The target is ATP synthase subunit delta from an unclassified member of the Flavobacteriaceae, possibly just one domain of it.

Target sequence: MKSTKVVSRYAKAFLQYALECKKEEKLAQEMKQLYLAVDKHSNLDNFFSDPILSVEKKLKIKENLFKSFSKETNNLLELLIKNKREVFLKMIVNKFIELYNKNKGIVPATIISALPLSAESEKEIIKKADQLTSFKIKLKKIIDPKILGGFILRVGDLQYNASLSNRLNVLKRELVKT

Starting design, a 77-residue minibinder: QKEYSKFFEQISKEAGKYMKEDYKEQEKKAGKSGDKKEFKKIYKRRKKEYMEIQQSDDDKDFDEETIRRRLKKLKKQ

Structure prediction before any mutation:
């Protein structure tokens, strides 16, 4: 059905947009709340399906109603109204939540170590990486003798530095006093 | 964390107010022709036309990459 294709396109695009903004978890929460609101409140559902309100009036009303939502959610609502697809909002939000839950965004993770890691060490580091994110991790291992020992774990924009080189730098700074 | 339930109850009431005000405005315009029955016909016809537009798949701006780029380009505030 044509509406199913439109719904999927918007949901996938918004998920990709959310991932690029690194706000996918926050936006998933807003989508859950928006779905419940439209499902429970007929006036909100009727607003998005209203055949009489002009695009200009819907945009102005949307701005008044959803001021407190994220910029990203407001961009979705604005685009839907401009493209005359706002009647599908409830389905788009539901599809977004489905896609978010089924195929949670994959964040890159890198383990940098001076030597190849034992299986046990790798397992412990992966467990640490899982604690840093709710998303699935795509792991990459790098050997870098320059860190002297230990490891550096990067998960998305976060870094946990347990390298020997870092420990020595921290000690050096503590020993330098004026 | 915001209290979404109370917030949505409030904006639902406001949405109803906006729609009611617009409906009265359109009904007043139809009243110049003197017949609420005629307004109901216009409303049903516009609803049908609106749903037919929503089922159209003739705009390539709806591909996934185009939608994503347009979301990025929108400026708010």
């Amino acid at each position: 059905m044509k509406s199913t294709k439109v719904v999927s396109r918007y949901a996938k695009a918004f998920l990709q947009y959310a991932l690029e903004c690194k706000k996918e978890e926050k936006l998933a929460q807003e989508m859950k709340q928006l779905y419940l609101a439209v499902d429970k409140h007929s006036n909100l559902d009727n607003f998005f399906s209203d055949p009489i309100l002009s695009v200009e009036k819907k945009l102005k009303i949307k701005e008044n109603l959803f001021k407190s939502f994220s910029k990203e959610t407001n961009n979705l609502l604005e685009l839907l109204i401009k493209n005359k697809r706002e009647v599908f909002l409830k389905m788009i939000v539901n599809k977004f939540i489905e896609l978010y839950n089924k195929n949670k965004g994959i964040v890159p993770a890198t383990i940098i170590s001076a030597l190849p890691l034992s299986a046990e060490s790798e397992k412990e580091i992966i467990k640490k990486a899982d604690q840093l994110t709710s998303f699935k991790i795509k792991l990459k291992k790098i050997i870098d003798p320059k860190i002297l020992g230990g490891f550096i774990l990067r998960v998305g924009d976060l870094q946990y530095n347990a390298s020997l080189s870092n420990r020595l730098n921290v000690l050096k700074r503590e020993l330098v006093k004026t | 964390q915001k209290e979404y339930s109370k917030f949505f109850e409030q904006i639902s009431k406001e949405a109803g107010k906006y729609m009611k005000e617009d409906y009265k405005e359109q009904e007043k315009k139809a009243g110049k022709s003197g017949d609420k029955k005629e307004f109901k016909k216009i409303y049903k016809r516009r609803k049908k036309e609106y749903m037919e537009i929503q089922q159209s798949d003739d705009d390539k701006d709806f591909d996934e990459e185009t939608i994503r780029r347009r979301l990025k380009k929108l400026k708010k505030q």

The binder lays three helices against the target. Helix 1 sets Phe7, Phe8 and Ile11 on a hydrophobic patch that includes target Leu44, Leu65, Phe66 and Phe69. Helix 2 reaches from the target loop at Pro51 and Ile52 to the stretch from Lys84 to Phe88. Helix 3 tucks Leu71 among target Phe14, Tyr17, Leu76 and Leu79. All structures and binding effects here are computed, not measured, and may be mistaken.

## Variant 1: Phe62Tyr

Phe62Tyr leaves predicted binding unchanged. This binder loop residue gives up its packing against target Asn83 and forms a backbone hydrogen bond to Arg9, perhaps an even trade. The starting design remains the current lead.

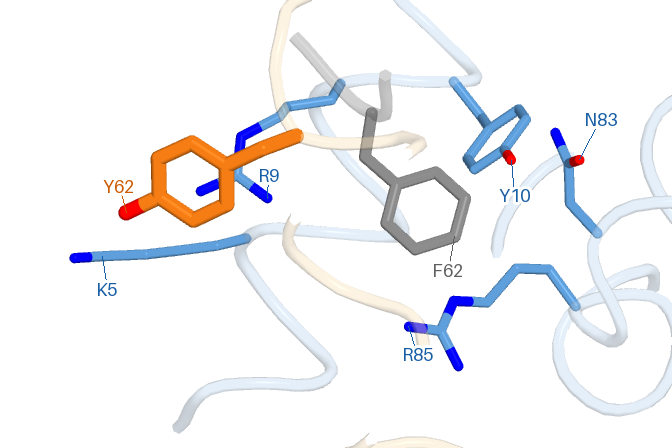
Phe62Tyr, with the old side chain in gray, the new one in orange and target residues, including Arg9 and Asn83, in blue. In every panel, a dashed line is a polar contact in that particular model; some don't hold up in repeat predictions, and the text doesn't count them.

## Variant 2: Glu25Lys/Gln54Tyr/Arg70Gln

The calculation is indifferent to Glu25Lys/Gln54Tyr/Arg70Gln. Reversing the charge at binder position 25 removes a salt bridge to target Lys57. Tyr54 still touches target Phe88 but lacks the glutamine's hydrogen bonds with Lys84 and Arg85. Gln70 stays against target Leu79 and adds a hydrogen bond to Asn83, which may partly offset the losses.

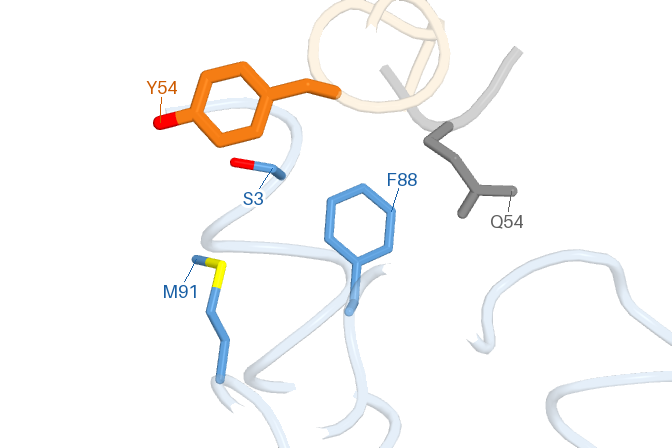
Gln54Tyr near target Ser3, Phe88 and Met91, with the old binder laid onto the new pose.

## Variant 3: Gln55Tyr

With Gln55Tyr, predicted binding stays about the same. The helix 2 glutamine only grazes target Lys2 and Arg85, while the tyrosine rests against Lys2. Contact with a flexible lysine near the chain's end probably offers little.

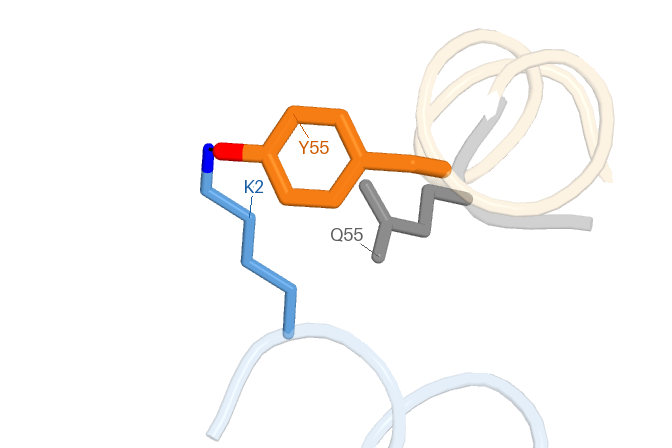
Gln55Tyr beside target Lys2.

## Variant 4: Ala15Tyr/Gln55Met/Phe62His

Ala15Tyr/Gln55Met/Phe62His is predicted to destabilize the complex greatly. In helix 1, the small Ala15 lightly touches target Asn43, Leu44, Phe47 and Leu65. Tyrosine presses against Asn43, Asn46 and Phe47 and hydrogen bonds to Asp50 and the Asn46 backbone. Its neighbors, however, lose contacts: binder Ser12 with target Leu44, and binder Met19 with target Asn43 and Asn46.

The ring may be wedging the helix away. Yet His62 also loses the packing on target Asn83, and Met55 only brushes target Lys2, so no single substitution can be blamed.

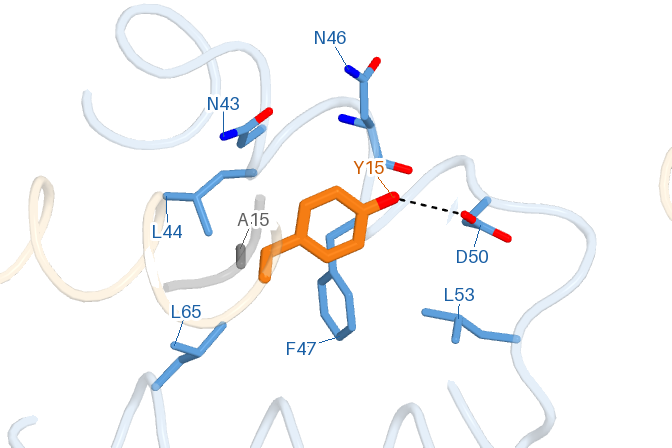
Ala15Tyr among target Asn43, Asn46, Phe47 and Asp50.

## Variant 5: Ser12Glu

Predicted binding is weaker with Ser12Glu. The helix 1 serine sits against target His41 and Leu44, with a backbone hydrogen bond to Asn43. Glutamate adds hydrogen bonds to Asn43 and the Leu44 backbone but no longer packs against Leu44. Stripping water from a carboxylate beside the hydrophobic patch may cost more than these bonds repay.

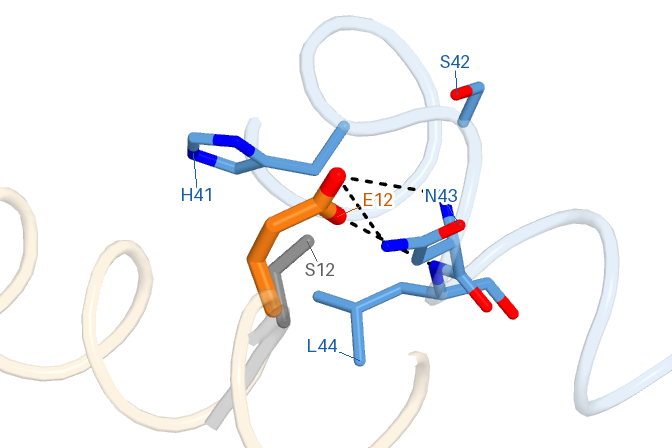
Ser12Glu with target His41, Ser42, Asn43 and Leu44.

## Variant 6: Tyr50Arg

Tyr50Arg is neither favored nor disfavored by the calculation. In helix 2, the tyrosine lies on target Pro51 and hydrogen bonds to Glu86. Arginine keeps the proline contact, forms a salt bridge with Glu86 and bonds to the Asp50 backbone. It also brings positive charge close to target Lys58, which may cancel the gains.

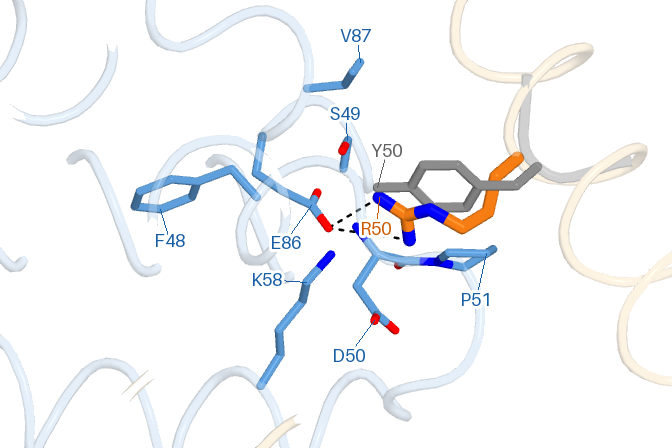
Tyr50Arg near target Asp50, Pro51, Lys58 and Glu86.

## Variant 7: Asp57Gln

Asp57Gln makes no appreciable difference to predicted binding. The aspartate in the binder's loop has only marginal contact with target Lys2 and Arg85, and glutamine finds no lasting partner. There seems to be little to lose by removing this charge.

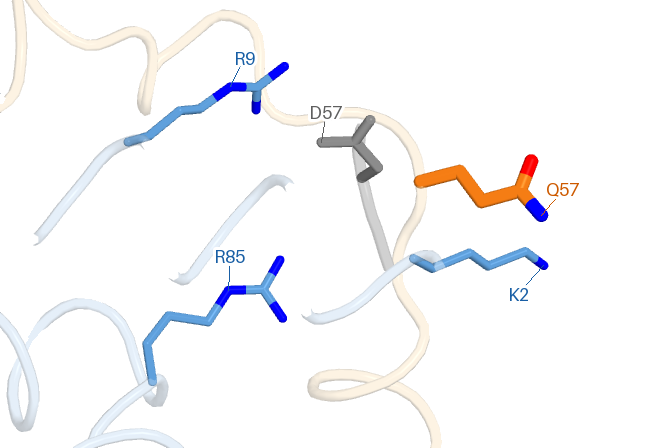
Asp57Gln with target Lys2, Arg9 and Arg85.

## Variant 8: Tyr50Met

Predicted binding is unchanged by Tyr50Met. Methionine gives up the hydrogen bond to target Glu86 but lies along Ser49, Asp50 and Pro51. Tyrosine, arginine and methionine all cover that proline and fare alike, suggesting that reaching it matters more than any particular polar bond.

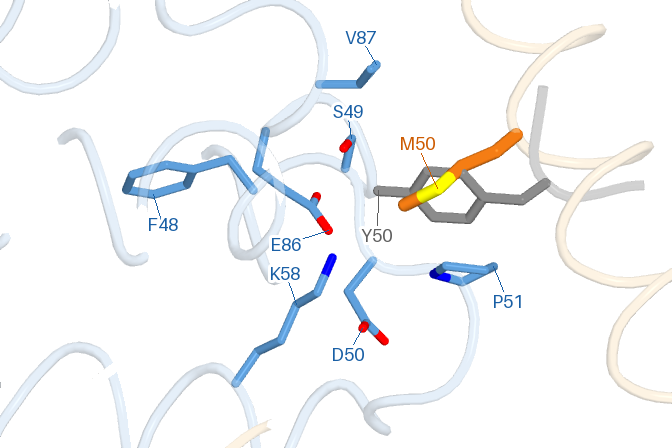
Tyr50Met near target Ser49, Asp50, Pro51 and Glu86.

## Variant 9: Met19Val/Gln54Tyr/Lys76Asn

Met19Val/Gln54Tyr/Lys76Asn comes out level with the current lead in predicted binding. The shorter Val19 keeps target Phe47 but loses Asn43 and Asn46. Tyr54 again holds only target Phe88, and Asn76 drops the lysine's salt bridge to target Glu63. Binder Tyr23 gains contact with target Ile52, but the contacts do not fully explain why the losses are tolerated.

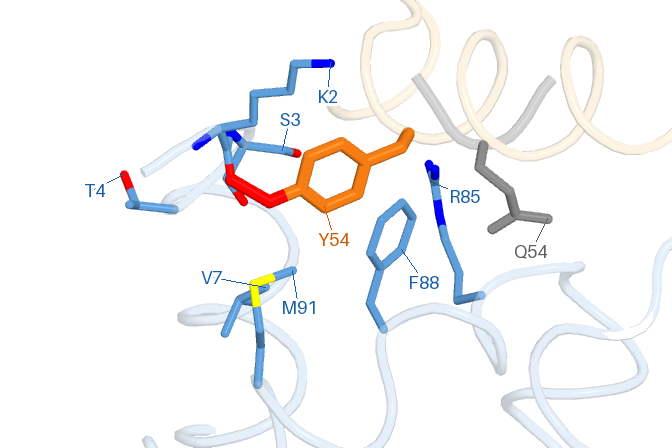
Gln54Tyr among target Lys2, Ser3, Arg85 and Phe88.

## Variant 10: Glu9Gln

Glu9Gln has essentially no effect on predicted binding. Acid and amide alike just skim target His41 from helix 1, so the charge appears dispensable here.

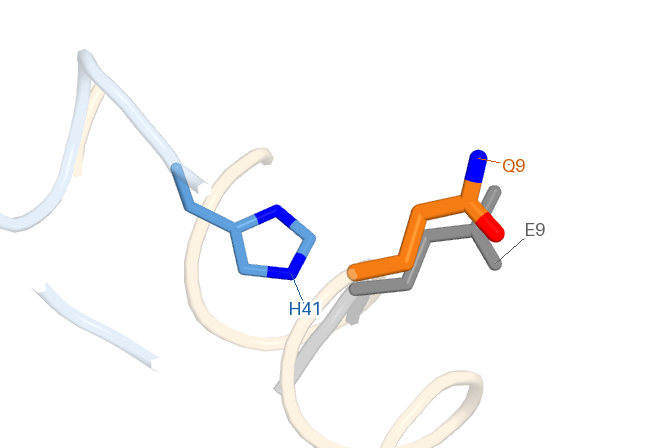
Glu9Gln beside target His41.

## Variant 11: Gln55Tyr/Phe62Tyr/Lys75Gln

Predicted binding is stronger with Gln55Tyr/Phe62Tyr/Lys75Gln, and all three substitutions pass into the current lead. Near the end of helix 3, Lys75 has no stable partner, whereas glutamine hydrogen bonds to target Tyr17, Glu72 and Asn75. An amide both donates and accepts hydrogen bonds, which suits this polar cluster. Binder Tyr55 and Tyr62 make only glancing contacts. Binder Leu71 loses its backbone bond to target Asn75, and binder Leu74 its contact with target Leu79.

Since each tyrosine is neutral alone, Gln75 is a plausible source of the gain. It is not tested separately, however, and the effect may need the combination.

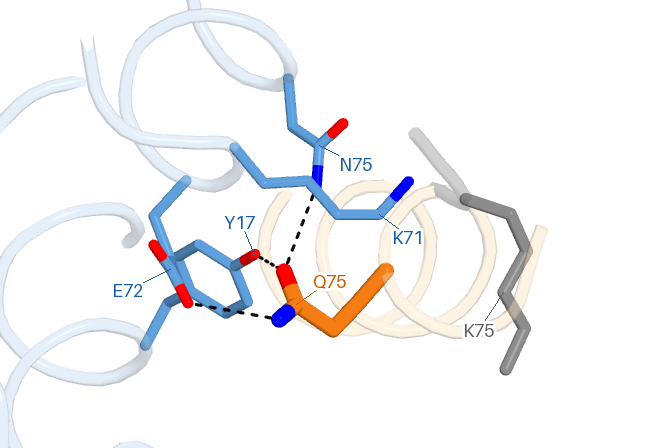
Lys75Gln with target Tyr17, Lys71, Glu72 and Asn75, with the old binder laid onto the new pose.

## Variant 12: Ser56Tyr

Adding Ser56Tyr to the new lead leaves predicted binding where it is. The loop serine scarcely reaches target Arg85, and tyrosine makes no persistent contact, so the extra bulk apparently goes unused. Serine is kept.

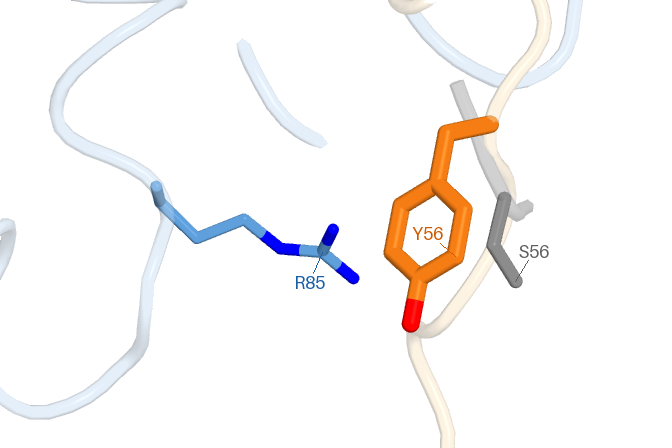
Ser56Tyr near target Arg85.

## Variant 13: Tyr23His

Tyr23His is predicted to stabilize the complex and joins the current lead. The helix 1 tyrosine has no steady hold on the target, while histidine hydrogen bonds to target Asp50 and leans on Ile52. The smaller ring probably places a donor at a better distance from this loop. Other new contacts may contribute: binder Glu9, Arg46 and Ile53 now meet target His41, Ile52 and Lys84, respectively.

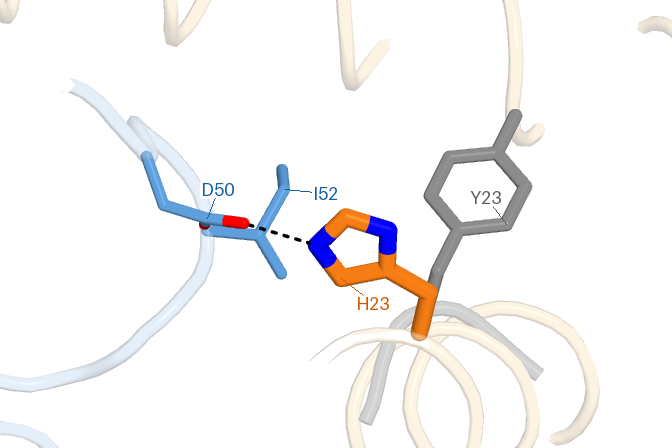
Tyr23His with target Asp50 and Ile52.

## Variant 14: Glu9Arg/Tyr50Ala/Ile67Glu

Glu9Arg/Tyr50Ala/Ile67Glu sharply reduces predicted binding. In the current lead, binder Tyr50 spans target Ser49, Asp50, Pro51 and Val87 and hydrogen bonds to Lys58, Glu86 and the Phe48 backbone. Alanine retains none of this, and nearby binder Gln54 loses its hold on target Lys84. In helix 3, Glu67 keeps target Arg9 and Tyr10 but loses the isoleucine's contact with Ala13. Binder Arg9 still touches target His41.

A gap at position 50 and a charge at the formerly hydrophobic position 67 could both be costly, but their effects cannot be separated.

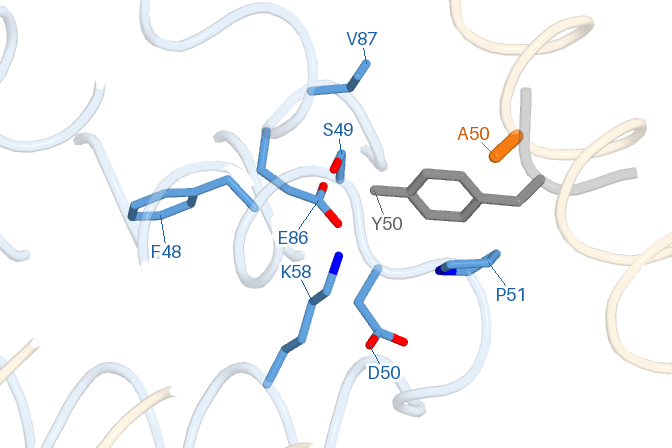
Tyr50Ala among target Phe48, Pro51, Lys58, Glu86 and Val87.

## Variant 15: Phe7Asn/His23Tyr/Leu71Arg

Phe7Asn/His23Tyr/Leu71Arg is heavily disfavored by the calculation. The variant cannot be placed reliably on the target, so only the old contacts offer clues. Binder Phe7 lies against target Phe69, and binder Leu71 fills the largely nonpolar site around target Phe14 and Leu76. Polar or charged replacements probably suit neither, and His23Tyr reverses a favored substitution. The share of each is unknown.

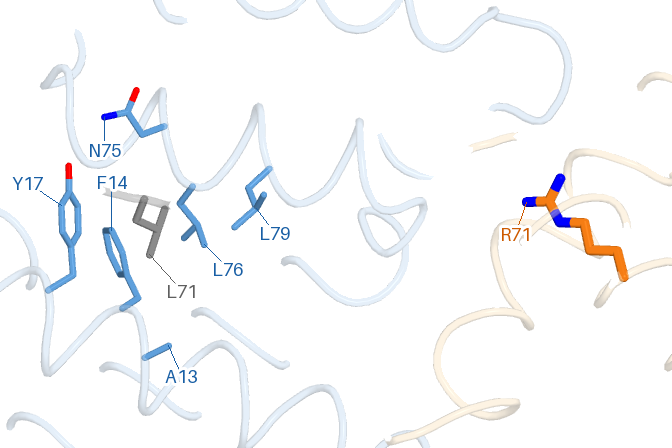
Leu71Arg near target Phe14, Tyr17, Leu76 and Leu79, with the variant laid onto the earlier design's pose.

## Variant 16: Tyr18Phe

With Tyr18Phe, predicted binding holds steady, and the current lead keeps its tyrosine. Removing the hydroxyl costs a hydrogen bond to target Asn64, but the helix 1 ring sits against target Ile61, Asn64 and Leu65. The hydroxyl therefore seems to add little.

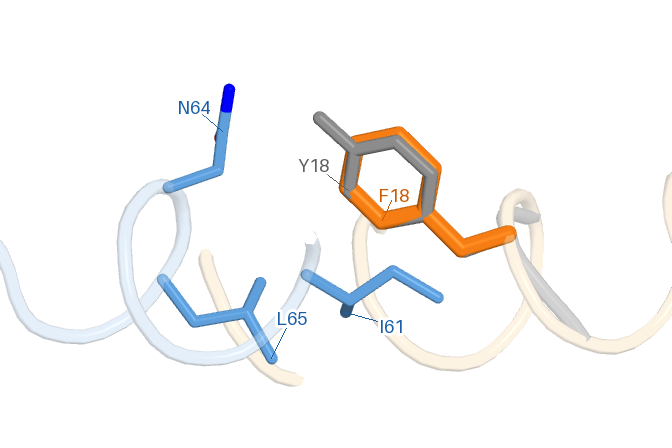
Tyr18Phe with target Ile61, Asn64 and Leu65.

## The final design

The best design is variant 13, which carries Tyr23His/Gln55Tyr/Phe62Tyr/Lys75Gln. Its predicted binding is far stronger than that of the starting design, and its interface is modelled with confidence.

Final sequence: QKEYSKFFEQISKEAGKYMKEDHKEQEKKAGKSGDKKEFKKIYKRRKKEYMEIQYSDDDKDYDEETIRRRLKKLQKQ

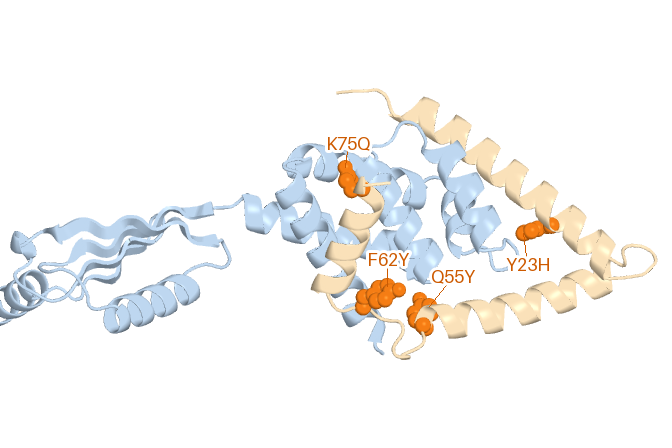
The whole final complex, with the target in pale blue, the binder in pale orange and the side chains that differ from the start as orange spheres.

## What the target wants from a binder

The predictions favor keeping hydrophobic anchors in two places: binder Phe7, Phe8 and Ile11 on the patch around target Leu44 and Phe69, and binder Ile67 and Leu71 on the surface around target Ala13, Phe14 and Leu76. Binder position 50 appears to need a side chain long enough to cover target Pro51, such as tyrosine, methionine or arginine. Position 18 accepts tyrosine or phenylalanine.

Around these anchors, the calculation favors polar groups that reach their partners: histidine at binder position 23 for target Asp50 and, in company with Tyr55 and Tyr62, glutamine at 75 for target Tyr17, Glu72 and Asn75. Binder Arg68 and Lys72 pair with target Glu20 in the model, though neither is varied. The single substitutions at binder positions 9, 55, 56, 57 and 62 change little.

The predictions argue against glutamate at binder position 12. On the less certain evidence of combined substitutions, they also discourage a bulky ring at 15, alanine at 50, and polar or charged residues at 7, 67 and 71. Near target Asn43 and Leu44, they favor small side chains that preserve the existing packing, even over larger ones that add hydrogen bonds.